# Side-chain replacements in a minibinder against a gammaproteobacterial thioredoxin

The starting design was a helical minibinder of 63 residues, modelled against a thiol reductase thioredoxin from Gammaproteobacteria.

Target sequence: MTPITQQQQLDAVLAARPAVLVLYGGGACGVCQAIKPRLEAMLAAEFAEMDALYVDCQGEASPLCAQQRVFSLPVVQLWFQGQLFETFVRVFSLGEVRRSLQRPYAMLFPPG

Starting design: MRVQRFLREFMEKPLRRPGEAESPRLRELLRRARTPREVLKVLFAMSDEELEALYRDFVRQYR

The binder's third helix lay across a target surface built from strand residues F80, Q83, L84 and F85 and helical residues R103, P104, M107 and L108. Binder F44 sat at the centre, among target F80, F85, P104, M107 and L108, with L40 beside it on target F80 and Q83. Along the same helix, P36 rested on target Q83, K41 lay against target F85, and R37 hydrogen-bonded to the target backbone at L84 and F85.

From the binder's first helix, V3 met target M107, L7 met target Q81, and Q4 reached target P18, Q81 and L108. From its fourth, D48 formed a salt bridge with target R103 and L51 leaned on target M107. The backbone of binder F44 and M46 also hydrogen-bonded to target R103.

All structures and outcomes here were computed rather than measured, with binding predicted from a model's score for the interface. Each variant was made from, and compared with, the best design so far, called the incumbent. Replacements always refer to the binder.

## 1. R37K

R37K left predicted binding about the same. The lysine kept the hydrogen bond to the backbone of target L84 but lay against F85 instead of bonding to it, and binder L40 lost contact with target F80. One long, positive side chain apparently served as well as another beside this strand, and the starting design remained the incumbent.

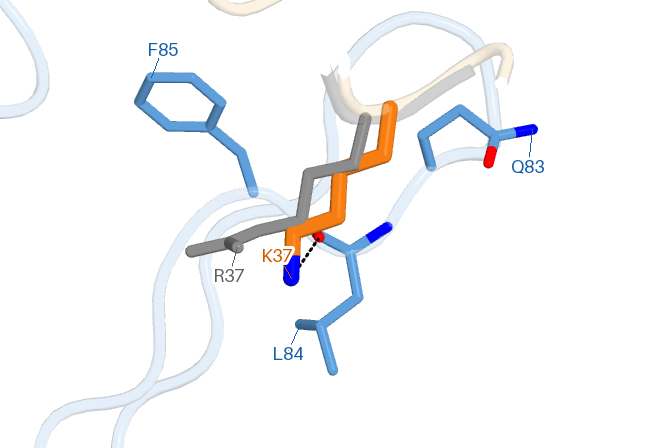
R37K beside target Q83, L84 and F85, with the old side chain in gray, the new one in orange and the target's residues in blue. Only one of the repeated predictions is pictured each time, with dashes for its possible hydrogen bonds; only those that persist from model to model count as bonds in the text.

## 2. L43I

With L43I, predicted affinity rose sharply. Both side chains only grazed target M107 from the third helix, but binder L40 gained contact with target F85. Moving the side-chain branch closer to the backbone may have adjusted how the helix sat, although the contacts hardly explained so large an effect. This variant became the incumbent.

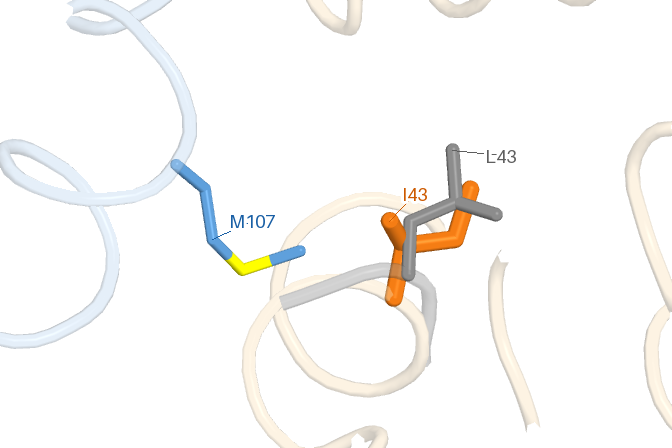
L43I next to target M107.

## 3. L40K

The L40K variant was predicted to bind far worse. The leucine had covered target F80, Q83 and F85, and with lysine the binder could not be placed reliably. The likely cost was burying a charge against aromatic rings that offered nothing to neutralize it. L40 was kept.

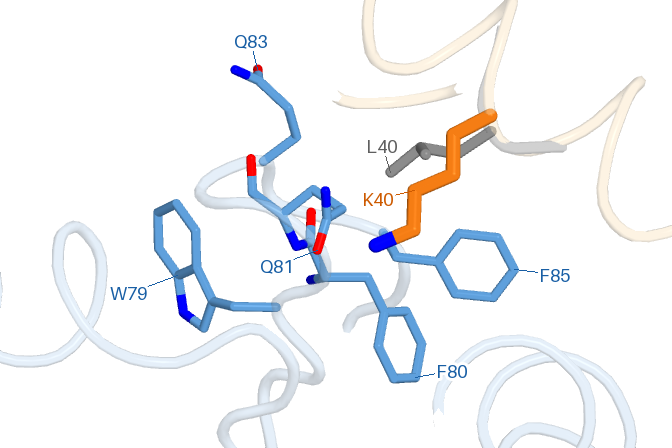
L40K laid onto the incumbent's pose, with target W79, F80, Q81, Q83 and F85.

## 4. K41W+L51W

K41W+L51W was far inferior by the score and was dropped. W41 still lay on target F85 but could not form the salt bridge that the incumbent's lysine made with target E86, while W51 retained contact with target M107. In the first helix, V3 gained target L108, but Q4 lost its hold on that residue and its hydrogen bond to target Q81. The added bulk may have shifted that helix, though neither tryptophan was tested alone.

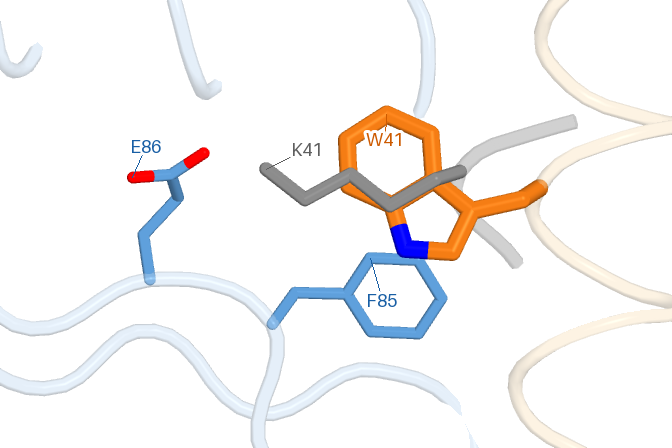
K41W beside target F85 and E86.

## 5. Q4I+F44V

Predicted binding was much weaker for Q4I+F44V, and the incumbent stood. No dependable arrangement of the complex emerged. Isoleucine could not reproduce the hydrogen bond from the Q4 side chain to the backbone of target L108, and valine was probably too short to fill the space F44 had occupied between the target's strands and helix. Either loss could have dominated.

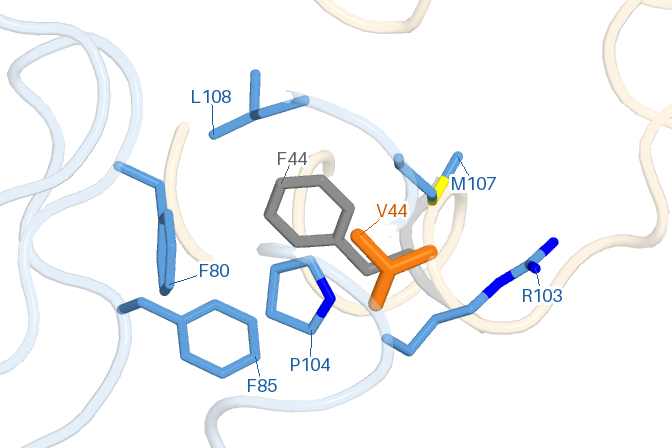
F44V among target F80, F85, R103, P104, M107 and L108.

## 6. Q4M+L7F

The predicted effect of Q4M+L7F was strongly negative. M4 kept contact with target P18 and L108 and also lay against Q81, but lost the hydrogen bond to the L108 backbone. F7 extended from target Q81 to Q83. Elsewhere, the binder's F44 backbone gained a hydrogen bond to target R103, while L40 came off target F85. The added contacts apparently did not repay the losses, and neither first-helix replacement was kept.

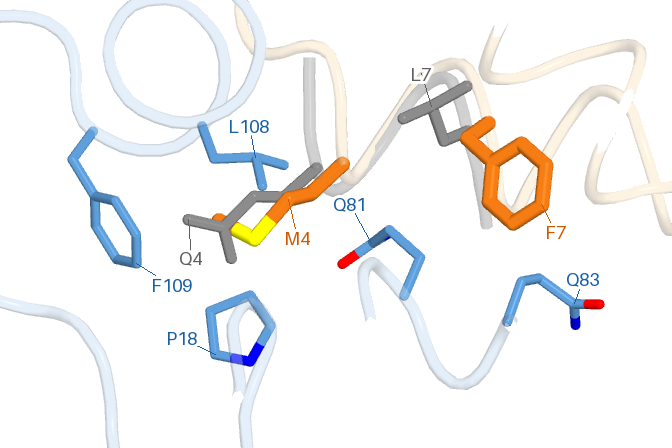
Q4M+L7F with target P18, Q81, Q83, L108 and F109.

## 7. R37Y+K41L

With R37Y+K41L, predicted affinity fell steeply. In the incumbent, both basic residues ran along the target strand around F85 and formed salt bridges with target E86, whereas the variant's placement was uncertain. Removing both charges may have mattered, as may fitting a rigid ring beside the strand, but the pair did not separate these explanations. It was set aside.

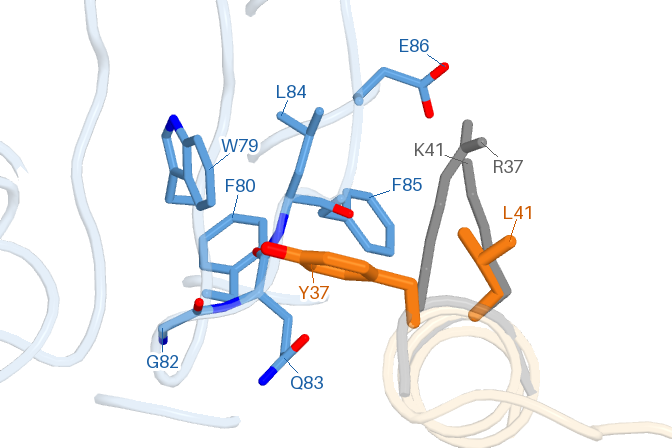
R37Y+K41L superimposed on the incumbent's pose, with target W79, F80, G82, Q83, L84, F85 and E86.

## 8. P36T+I43D

P36T+I43D was predicted to bind much worse and was not retained. P36 had rested on target Q83 and I43 had skimmed target M107, but the new complex was too uncertain to interpret. Aspartate, a charged residue and a poor helix former, plausibly disturbed the third helix next to F44. The threonine may also have contributed.

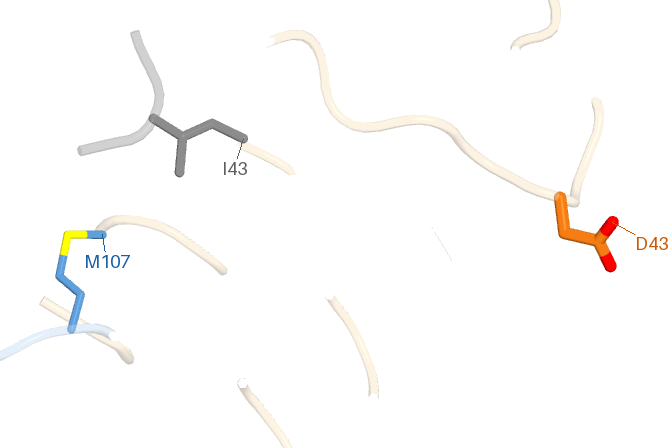
I43D laid onto the incumbent's pose, near target M107.

## 9. V3F

V3F was inferior by the score. The valine had touched target M107 from the first helix, and phenylalanine reached L108 as well. A larger hydrophobic group looked chemically reasonable here, so the contacts did not explain the decline, though the ring may have crowded its neighbours. V3 stayed.

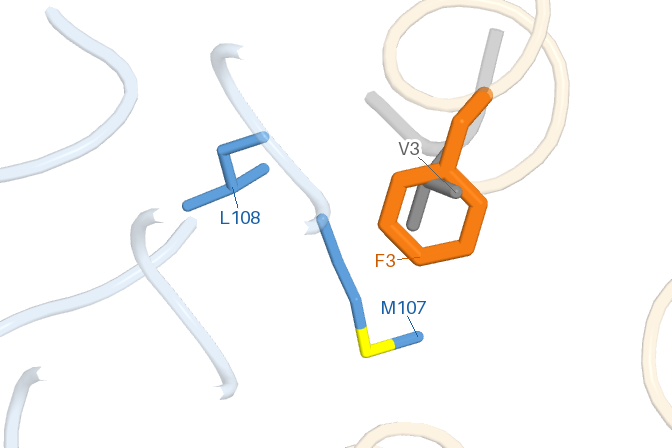
V3F against target M107 and L108.

## 10. F44W

For F44W, predicted binding was far weaker. Phenylalanine had fitted among target F80, F85, P104, M107 and L108, while tryptophan gave no trustworthy binding geometry. Since the replacement was still aromatic and came alone, it suggested a site with strict limits on size or shape. The incumbent kept F44.

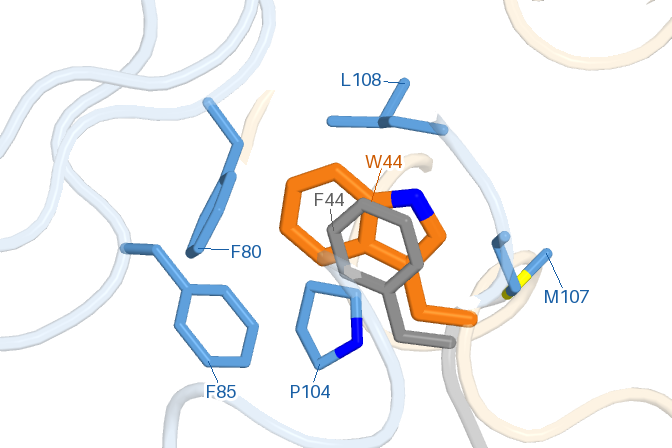
F44W among target F80, F85, P104, M107 and L108.

## 11. L29V

The predicted effect of L29V was positive. Neither residue made a consistent contact with the target from this position in the second helix, so the interface offered no explanation. An indirect effect through the binder's own packing was possible. V29 joined I43 in the new incumbent.

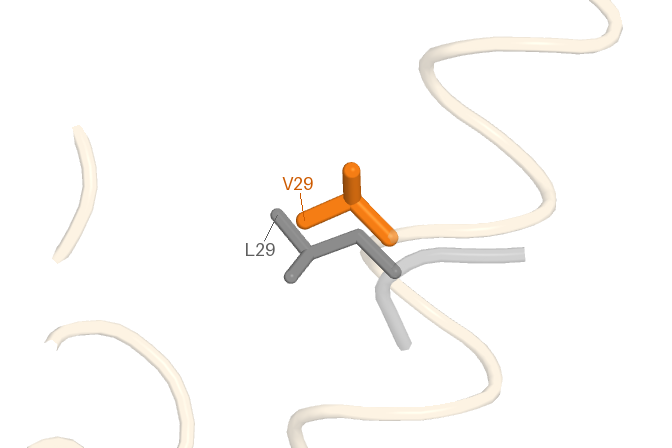
L29V, with no target residue close enough to be drawn.

## 12. Q4R

Predicted affinity was essentially unchanged by Q4R. Arginine preserved the glutamine's contacts with target P18 and L108, its main-chain hydrogen bond to target Q81 and its bond to the L108 backbone. It also lay against Q81, and binder R37 picked up a salt bridge with target E86. The tolerance suggested that a long hydrogen-bond donor suited position 4. The incumbent retained glutamine.

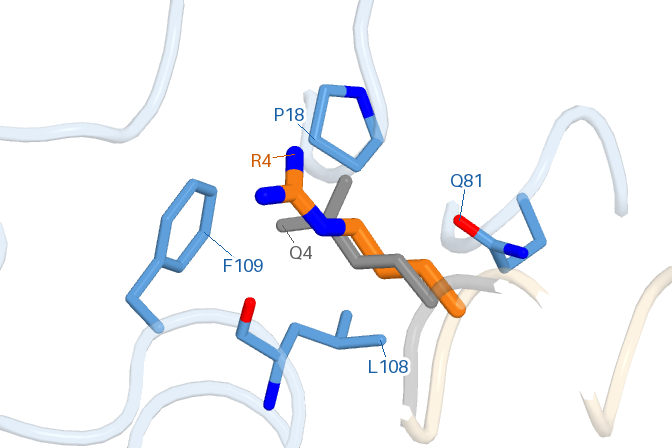
Q4R with target P18, Q81, L108 and F109.

## 13. R8L

The R8L variant was predicted to bind better. At this first-helix position, arginine and leucine alike only brushed target Q81, so no new contact accounted for the gain. Leucine may have improved local packing or removed an unhelpful charge. L8 was carried forward.

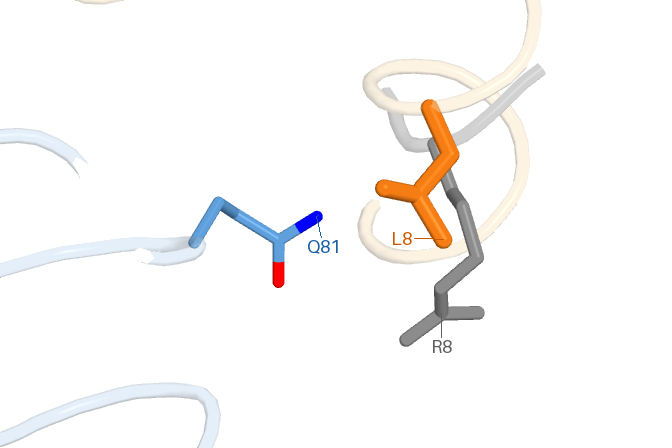
R8L near target Q81.

## 14. R2D+R37L

R2D+R37L was superior by the score and became the incumbent. Position 2, in the binder's opening loop, had no lasting target contact before or after. L37 gave up the arginine's contact with target L84 and its hydrogen bonds to the strand backbone, settling on target F85 instead. Binder L40 gained target Q81, while K41 lost its salt bridge with target E86. Leucine against an aromatic ring was a plausible benefit, but so was the change in overall charge, and neither replacement could be credited alone.

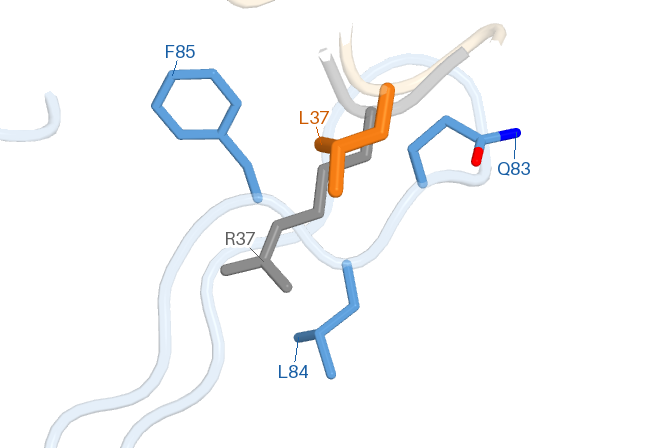
R37L beside target Q83, L84 and F85.

## 15. I43E

With I43E, predicted affinity fell a long way. The isoleucine had made only glancing contact with target M107, yet glutamate left the binder without a well-defined position on the target. Together with the earlier aspartate-containing pair, this suggested that position 43 tolerated negative charge poorly, perhaps because it supported the hydrophobic packing around F44. I43 was retained.

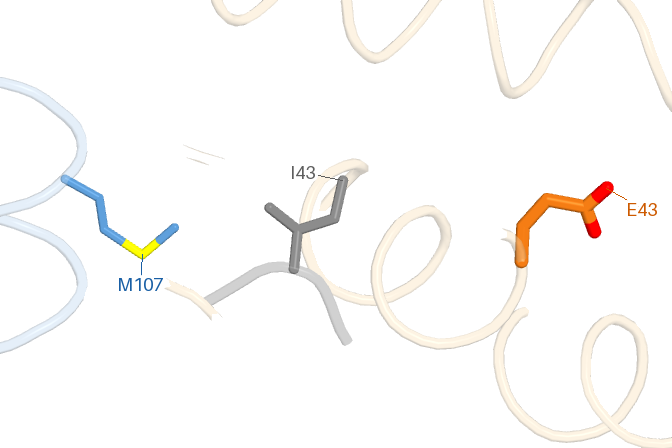
I43E superimposed on the incumbent's pose, near target M107.

## 16. L7T

L7T was about level with the incumbent by the score. Threonine hydrogen-bonded to target Q81 where leucine had simply rested against it, and binder L8 came into firmer contact with the same glutamine. This target loop seemed to accept either a polar or a nonpolar partner. The incumbent kept L7.

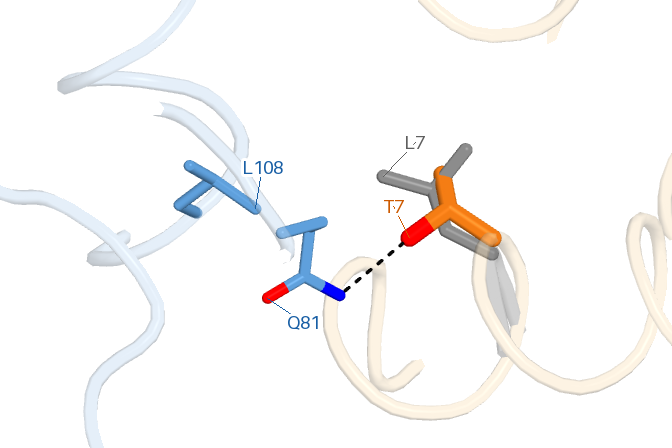
L7T with target Q81 and L108.

## 17. P36S

Predicted binding was weaker with P36S. Serine met target Q83 just as proline had, so the contacts gave no reason for the difference. Proline's constrained backbone may have helped to set the beginning of the third helix, and it was kept.

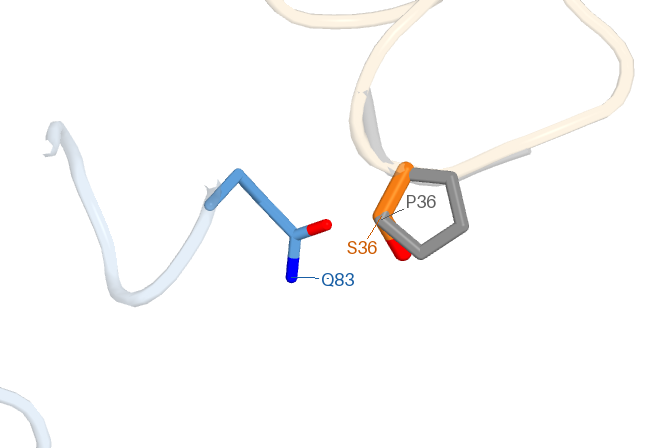
P36S against target Q83.

## 18. L8F

L8F had a negative predicted effect. Like leucine, phenylalanine scarcely reached target Q81, although binder M11 now lay against that residue. No lost contact explained the result, but with arginine also ranked below leucine, a medium-sized aliphatic side chain seemed to suit this position. L8 stayed.

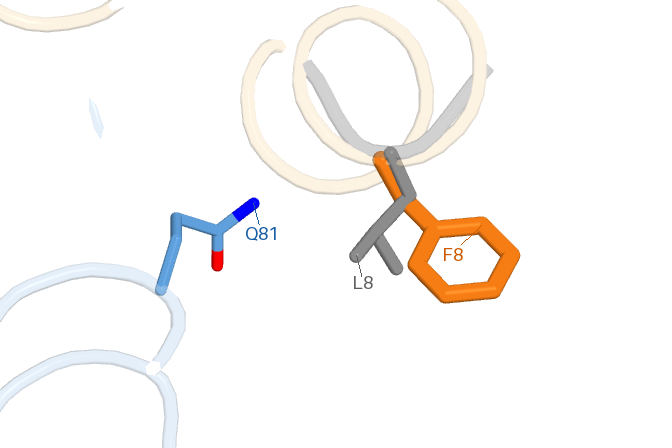
L8F near target Q81.

## 19. L37A+S47D

L37A+S47D was predicted to bind about as well as the incumbent. Alanine lost the leucine's contact with target F85 and only skirted Q83 and L84, while binder K41 regained its salt bridge with target E86. In the loop after the third helix, D47 stayed at the fringe of target R103, as serine had. Losses and gains may have cancelled, or both replacements may have mattered little. Neither was adopted.

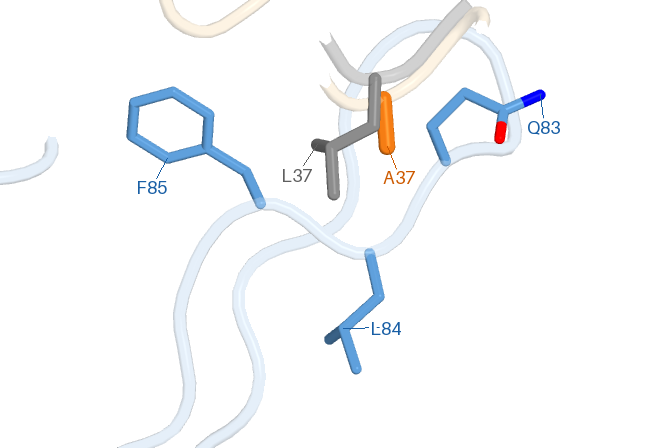
L37A beside target Q83, L84 and F85.

## The best design and what the target wants

The best design overall was variant 14, carrying R2D+R8L+L29V+R37L+L43I. It was predicted to bind far better than the start, and its interface was modelled with confidence.

Final design: MDVQRFLLEFMEKPLRRPGEAESPRLREVLRRARTPLEVLKVIFAMSDEELEALYRDFVRQYR

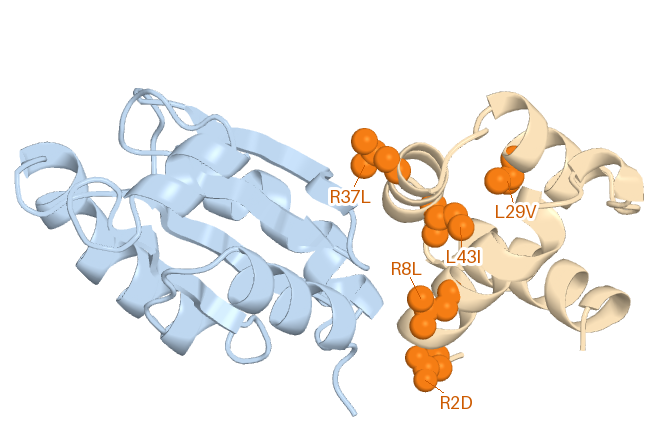
The whole final complex, with the target in pale blue, the binder in pale orange and the side chains that differ from the start as orange spheres.

The predictions favored a hydrophobic centre on the binder's third helix, with L40 over target F80, Q81, Q83 and F85, and F44 between the target's strands and helix. Isoleucine was strongly preferred at position 43 despite its marginal target contact, and proline was preferred to serine at 36. Position 37 was more permissive, accepting arginine or lysine and, within paired replacements, leucine or alanine. K41 remained against target F85, but the best design did without its salt bridge.

Around that centre, the favored designs kept a small hydrophobic residue at binder position 3 against target M107, and a long hydrogen-bond donor at 4 for the backbone of target L108. Leucine or threonine served at 7, beside target Q81. Leucine at 8 and valine at 29 improved predicted binding with little or no target contact. Binder D48 and the M46 backbone held target R103, and L51 covered target M107, though none of these was tested alone.

The clearest things to avoid, according to the predictions, were a positive charge at binder position 40, a negative charge at 43, and larger aromatic side chains at 3, 8 and 44. Pairs that introduced rings at 7, 37, or 41 and 51 also fared badly, although the cause was not isolated. Overall, the modelled target favored closely fitting hydrophobic side chains bordered by polar contacts, and did not reward extra bulk.